The target is a probable inosine/xanthosine triphosphatase from bacteria.

Target sequence: MNKKIIVASKNPVKINASLEGMQKILPNEQFEVIGVDVPSGVSDQPMTSKETWQGALNRAMNAKSEIPEAEYWVGMEGGIDKDEDGKMYAFAWMCVIDQNDAIGKGQTGVFYLPSKVQQLVEEGIELGYANDQVFNENGSKRKGGAVGSLTFGALGRTEYYVQALVLAMIPLVNPNLYPKE

Starting minibinder sequence: GDDDLSDYDFTEEERADFDRVSERLMAIHSRFVKDPRATVDEVDAAIDELDALIEAVLTGEQRRYMARAARRIRRFLKQLARERRAERARRGQ

Predicted starting complex, target first:
Amino acid sequence: MNKKIIVASKNPVKINASLEGMQKILPNEQFEVIGVDVPSGVSDQPMTSKETWQGALNRAMNAKSEIPEAEYWVGMEGGIDKDEDGKMYAFAWMCVIDQNDAIGKGQTGVFYLPSKVQQLVEEGIELGYANDQVFNENGSKRKGGAVGSLTFGALGRTEYYVQALVLAMIPLVNPNLYPKE
Amino acid sequence: GDDDLSDYDFTEEERADFDRVSERLMAIHSRFVKDPRATVDEVDAAIDELDALIEAVLTGEQRRYMARAARRIRRFLKQLARERRAERARRGQ
Repeated sequence: MNKKIIVASKNPVKINASLEGMQKILPNEQFEVIGVDVPSGVSDQPMTSKETWQGALNRAMNAKSEIPEAEYWVGMEGGIDKDEDGKMYAFAWMCVIDQNDAIGKGQTGVFYLPSKVQQLVEEGIELGYANDQVFNENGSKRKGGAVGSLTFGALGRTEYYVQALVLAMIPLVNPNLYPKE
Repeated sequence: GDDDLSDYDFTEEERADFDRVSERLMAIHSRFVKDPRATVDEVDAAIDELDALIEAVLTGEQRRYMARAARRIRRFLKQLARERRAERARRGQ
């Protein structure tokens, strides 16, 4: 029997990253992945790590409400925050809920935004769109979102999400080390 | 955020349509960021016209993306206009 993973997005990159990450951490299982479109309950551009995590959590919980007959529910939310010098950096939070309502939490690595991208975000432009505008102004076409374009393809979006998903699974595959309270 | 359009495939015609609408939205954004006396009503009128263009020209993921972008920009520009009006009232005394 294939175990069901419900991903709170219809974005093919997020669906593929969920499958790949789950296959890495649980290599003896077979999975079926189903994407659903559910709300985040937060801003479409989270501006703090706390808001970004809440978005990921809300998506996972809403996916569970939508399709309660599954083994895992995955919420992914991209967001930004500022360091103590006021410099913006980007990341994504991953939330995985299992059948026991245990919650796994993992984050991608962070990367800092170009100052022009930060300026547009501060002027109300969403990060992905802001990044596209800056790259178009410099004569470059987009190649796999901000992380893909800024690394010249060295780190793709799927690979970027897979690591965070695997990290989120740590307590779910080690329940004796992470007791539910 | 949720979706990144780079994760989807589009035809050349779809990309051209998206770019045309995107250029219009960014022109609206630039206009009102640079206009310290812009009003909420002027912002709403400009974005309403853009929303009609979005519905007429774009479909699918592109339409949803641009509609969200326009809604976010509308909220920002209206708040900016309100803040600037309040600042002028405070300084005009």

All structures and binding effects described here are computed predictions, not measurements.

Q: The first variant has threonine in place of binder Ile73, which rests against target Ile125. Does it at least match the parent sequence, meaning the best design so far?

A: No, it is predicted to fall far short. Thr73 only grazes target Ile125, and binder Arg72 loses its hydrogen bond to the backbone of target Gly124. The smaller, polar side chain probably covers this hydrophobic spot poorly.

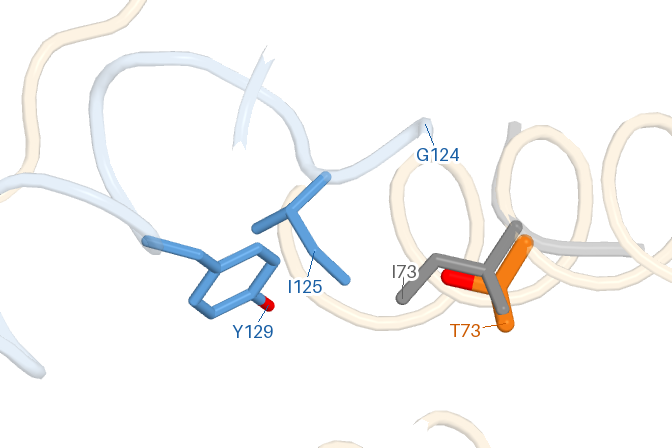
Threonine (orange) in place of binder Ile73 (gray), with target Gly124, Ile125 and Tyr129 in blue. Throughout, dashed lines are the polar contacts of just the one model drawn; the discussion ignores those that don't recur across predictions.

Q: Asp4, in the binder's opening loop, forms a salt bridge with target Arg157. Does tyrosine in place of Asp4 hurt binding?

A: Yes, predicted binding weakens. Tyr4 touches target Gly128, Gly145, Ala146 and Arg157 and hydrogen-bonds to Asn131. The salt bridge is gone, however, as is binder Gly1's backbone bond to target Gly78. The added contacts apparently cannot repay the disturbance to the loop.

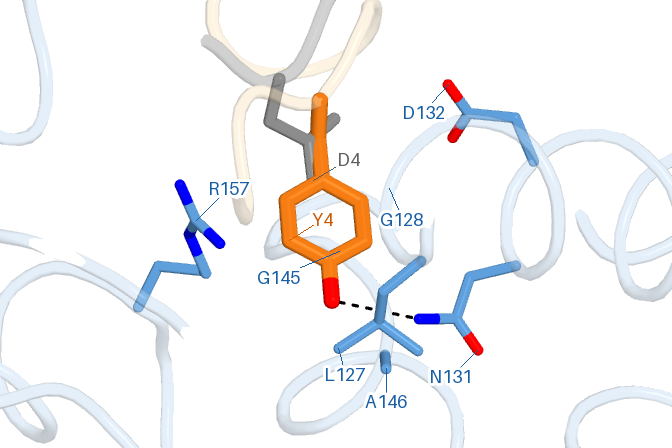
Tyrosine in place of binder Asp4, with target Asn131, Gly145 and Arg157.

Q: Binder Phe76 lies against target Glu123 and Gly124. Does lysine in place of Phe76 cost us anything?

A: Yes, a large loss is predicted. Lys76 reaches the same residues, but other contacts lapse, including binder His29's hydrogen bond to the backbone of target Glu123. A broad ring seems to suit this surface better than a flexible positive side chain, despite the nearby glutamate.

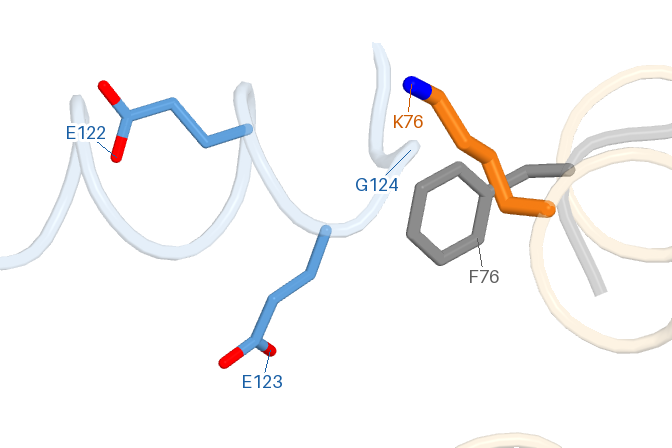
Lysine in place of binder Phe76, with target Glu122, Glu123 and Gly124.

Q: Binder Tyr65 leans on target Tyr129 and hydrogen-bonds to its backbone. Is histidine in place of Tyr65 worth it?

A: Probably not; binding is predicted to fall. His65 still touches and hydrogen-bonds to target Tyr129, but the bond to its backbone is lost, perhaps because histidine lacks the reach.

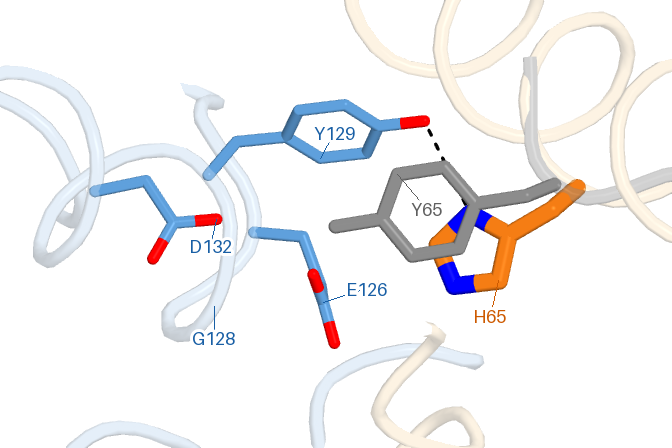
Histidine in place of binder Tyr65, with target Glu126, Tyr129 and Asp132.

Q: Binder Arg75 makes no lasting contact with the target. Is a variant with phenylalanine in place of Arg75 at least as good as the parent sequence?

A: Yes, it roughly matches it in the prediction, but without a gain the change is not kept. Phe75 also finds no stable partner, which likely explains the tie.

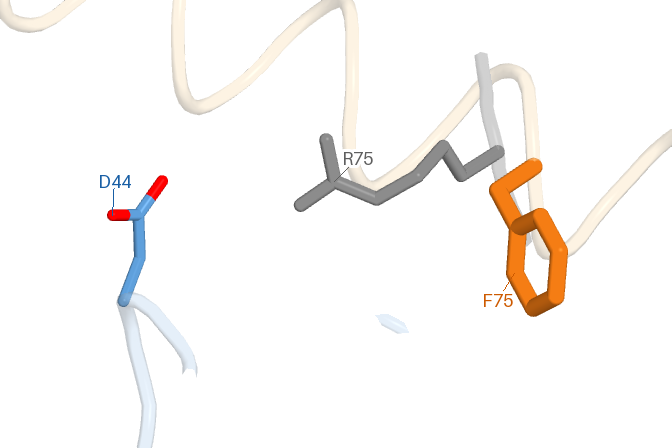
Phenylalanine in place of binder Arg75, with target Asp44.

Q: Binder Arg72 forms a salt bridge with target Asp44, touches Gln45 and Glu126, and hydrogen-bonds to the Gly124 backbone. Does glutamate in place of Arg72 hurt?

A: Yes, predicted binding suffers greatly. The variant cannot be placed reliably on the target, so its contacts are unknown. Repulsion from target Asp44 and Glu126 is a plausible cause.

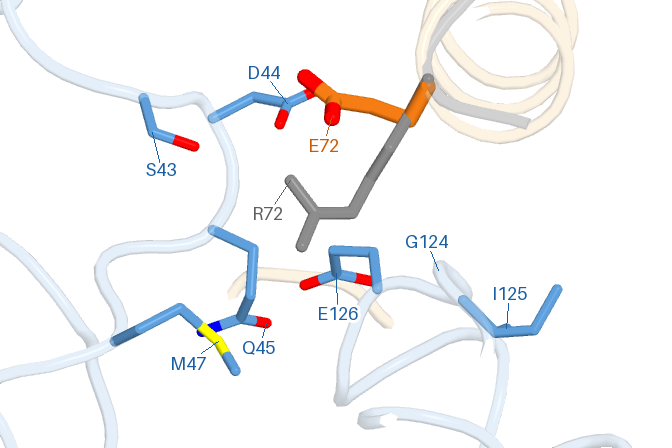
Glutamate in place of binder Arg72, overlaid on the parent sequence's pose, with target Asp44, Gln45 and Glu126.

Q: Binder Ser6 sits against target Gly144 and hydrogen-bonds to the Gly145 backbone. Is there a cost to glutamate in place of Ser6?

A: Yes, modelled binding drops. Glu6 bonds to the backbone of target Lys143, Gly144 and Gly145, but binder Tyr65 loses its bond to target Tyr129, and binder Ala69 loses touch with that residue. Fitting the longer side chain may unsettle the rest of the interface.

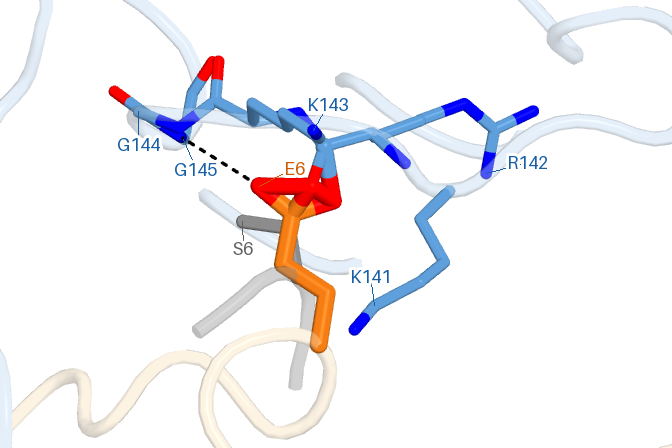
Glutamate in place of binder Ser6, with target Arg142, Lys143, Gly144 and Gly145.

Q: Ser22, on the binder's first helix, hydrogen-bonds to target Tyr129 and Gln133. Would aspartate in place of Ser22 pay off?

A: Probably not; weaker binding is expected. Asp22 keeps both partners, but its backbone no longer bonds to target Tyr129, which also loses contact with binder Met66. A charge may be harder to accommodate beside this ring than a small hydroxyl.

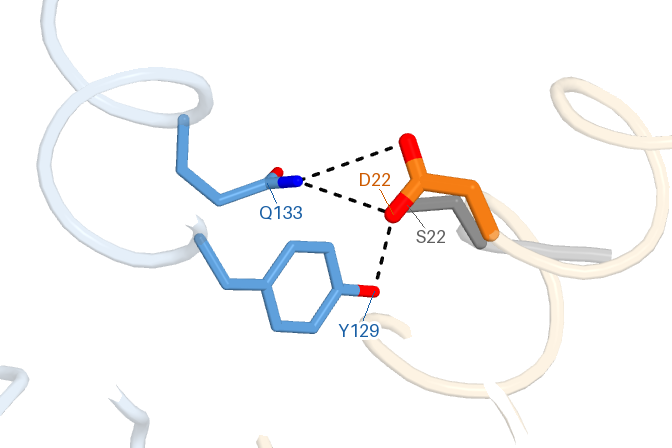
Aspartate in place of binder Ser22, with target Tyr129 and Gln133.

Q: This variant has arginine in place of binder Asp4, the salt-bridge partner of target Arg157. Does it clear the bar set by the parent sequence?

A: No, it is predicted to miss by a wide margin. Arg4 pairs with target Asp132 but lies against the like-charged Arg157, and binder Gly1 again loses its bond to target Gly78. Together with the tyrosine result, this suggests that the position suits a short, acidic residue.

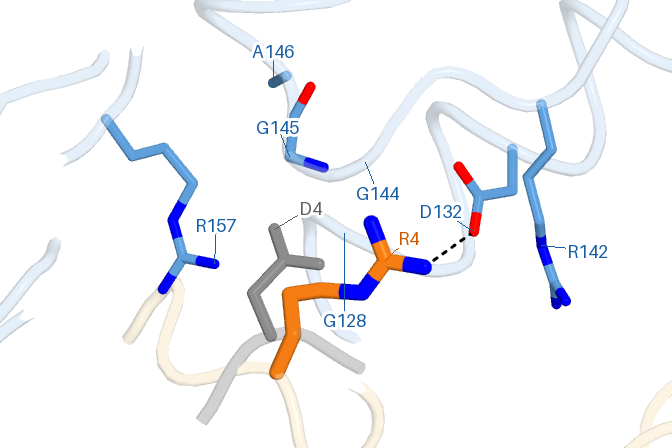
Arginine in place of binder Asp4, with target Gly128, Asp132 and Arg157.

Q: Does tyrosine in place of binder Ser6, which contacts target Gly144 and Gly145, harm binding?

A: Yes, the computed loss is large. Tyr6 hydrogen-bonds to target Asp132, but the binder shifts, and its Asp2 loses the salt bridge to target Lys14. Both larger replacements fare worse than serine, so space here is probably tight.

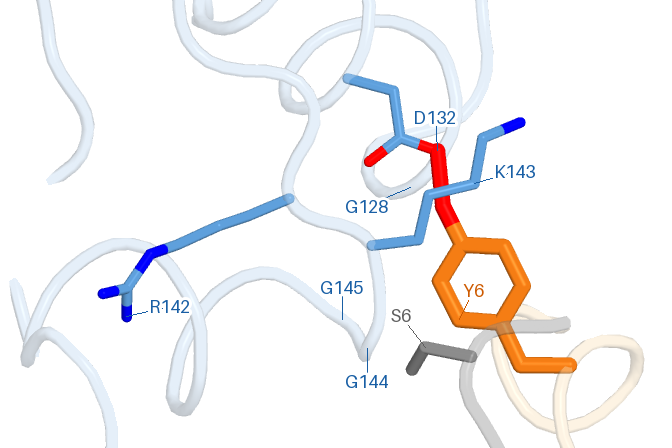
Tyrosine in place of binder Ser6, with target Asp132, Gly144 and Gly145.

Q: Glutamate in place of binder Arg75 reverses a charge that has no regular target partner. Does it cost anything?

A: No, predicted binding holds about level, and the parent sequence stays. Glu75 does not engage the target either. Elsewhere, binder Asp9 and Asp19 pair with target Lys143 and Lys141, while binder Asp4 loses its salt bridge to target Arg157. That bridge alone therefore may not explain the results at position 4.

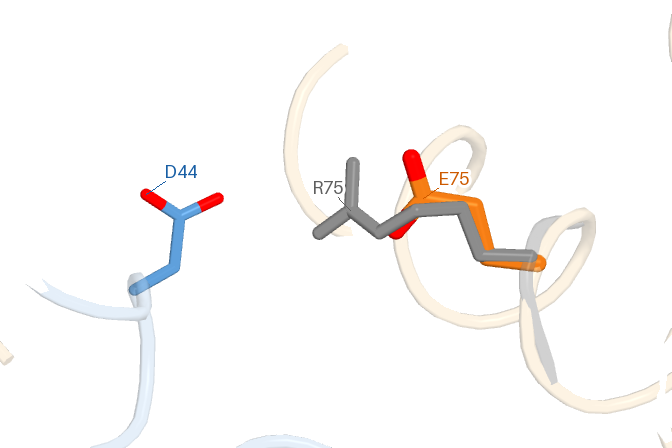
Glutamate in place of binder Arg75, with target Asp44.

Q: Consider asparagine in place of binder Arg72, which contacts target Asp44, Gln45, Gly124 and Glu126. Is it worth making?

A: Probably, yes. A gain is predicted, and this variant becomes the parent sequence. Asn72 hydrogen-bonds to target Asp44 and Glu126, while binder Arg68 now touches both and forms a salt bridge with the glutamate. The short, neutral amide may make room for Arg68 without the repulsion suspected for Glu72.

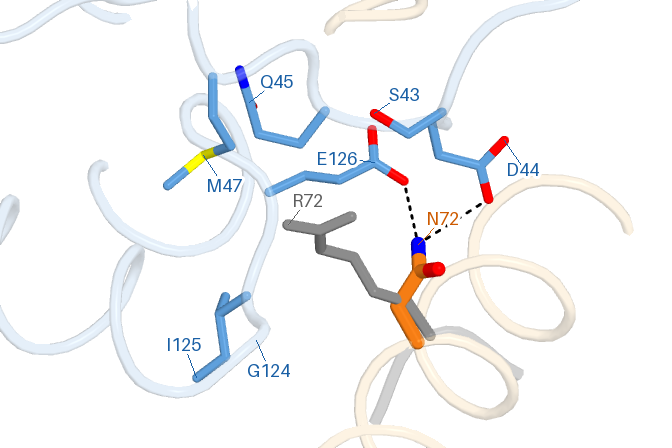
Asparagine in place of binder Arg72, with target Asp44, Gln45 and Glu126.

Q: With Asn72 carried forward, a variant adds tyrosine in place of binder Phe76, which covers target Glu123 and Gly124. Does it measure up to the parent sequence?

A: Yes, the two are predicted to be about equal, so Phe76 stays. Tyr76 covers the same residues, suggesting that the ring supplies what lysine could not and the hydroxyl adds little.

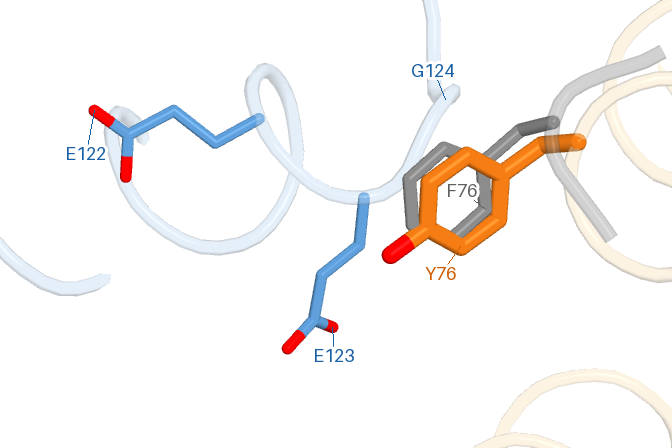
Tyrosine in place of binder Phe76, with target Glu122, Glu123 and Gly124.

Q: Ala69, on the binder's third helix, touches target Tyr129. Does isoleucine in place of Ala69 hurt binding?

A: No, it is predicted to help, and the change joins the parent sequence. Ile69 reaches target Glu126 as well as Tyr129. Binder Phe18 also meets that tyrosine, although the backbone of binder Ser22 loses its bond to it. The larger hydrophobic side chain probably fills space that alanine leaves open.

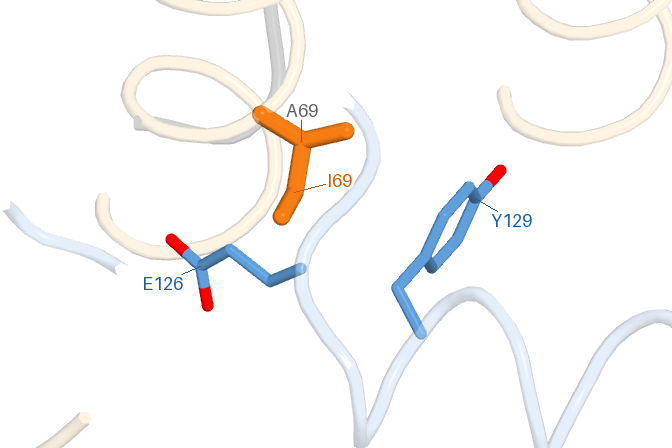
Isoleucine in place of binder Ala69, with target Glu126 and Tyr129.

Q: In the binder carrying Ile69 and Asn72, Phe76 still rests on target Glu123 and Gly124. Does tyrosine in place of Phe76 cost anything here?

A: No, computed binding is essentially unchanged, and the parent sequence is retained. Tyr76 makes the same contacts, so the two rings again appear interchangeable.

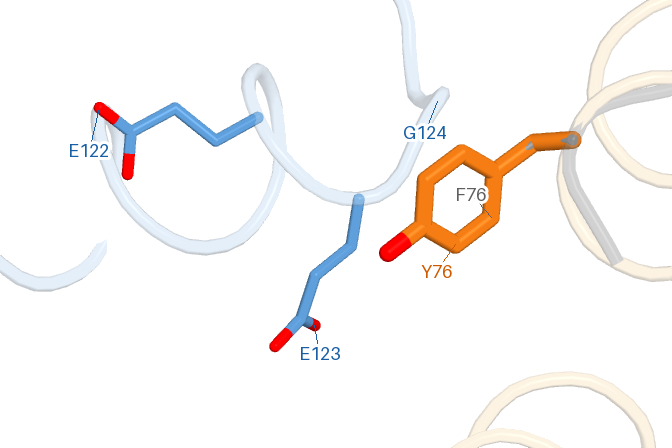
Tyrosine in place of binder Phe76, beside target Glu122, Glu123 and Gly124.

The best design overall has isoleucine in place of Ala69 and asparagine in place of Arg72. It is predicted to bind far better than the starting design, and its interface is modelled with confidence.

Final sequence: GDDDLSDYDFTEEERADFDRVSERLMAIHSRFVKDPRATVDEVDAAIDELDALIEAVLTGEQRRYMARIARNIRRFLKQLARERRAERARRGQ

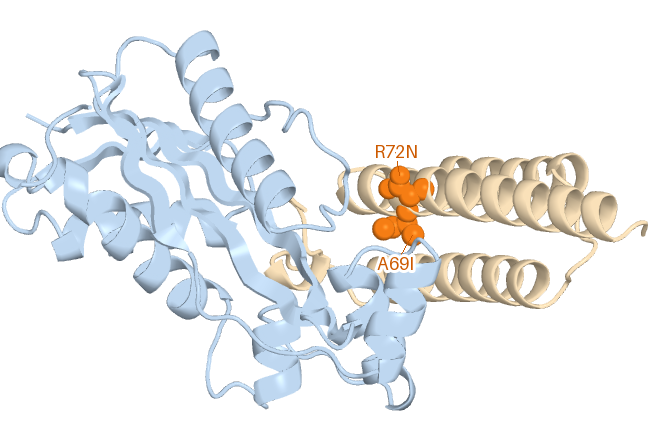
The final complex, with the target pale blue, the binder pale orange, and binder Ile69 and Asn72 as orange spheres.

The predictions favor a binder that surrounds target Tyr129 and Ile125 with mostly hydrophobic side chains. Binder Phe18, Leu25, Met26, Tyr65, Met66 and Ile69 gather around the tyrosine, while Met26, His29 and Ile73 cover the isoleucine. Among the binder residues compared, isoleucine is preferred at 69 and 73, tyrosine at 65, small neutral serine at 22, and either phenylalanine or tyrosine at 76.

Near target Asp44 and Glu126, they favor a short, neutral hydrogen-bond donor at binder position 72, with binder Arg68 and Arg71 supplying the salt bridges. In the opening loop, they favor keeping position 6 small and retaining the acidic residues: binder Asp2 pairs with target Lys14 and Arg59, and binder Asp4 and Asp7 with target Arg157.

Binder position 75 appears tolerant but offers no predicted gain. The changes to avoid are bulky residues at 4 or 6, negative charge at 22 or 72, histidine at 65, threonine at 73 and lysine at 76, even where they bring new contacts.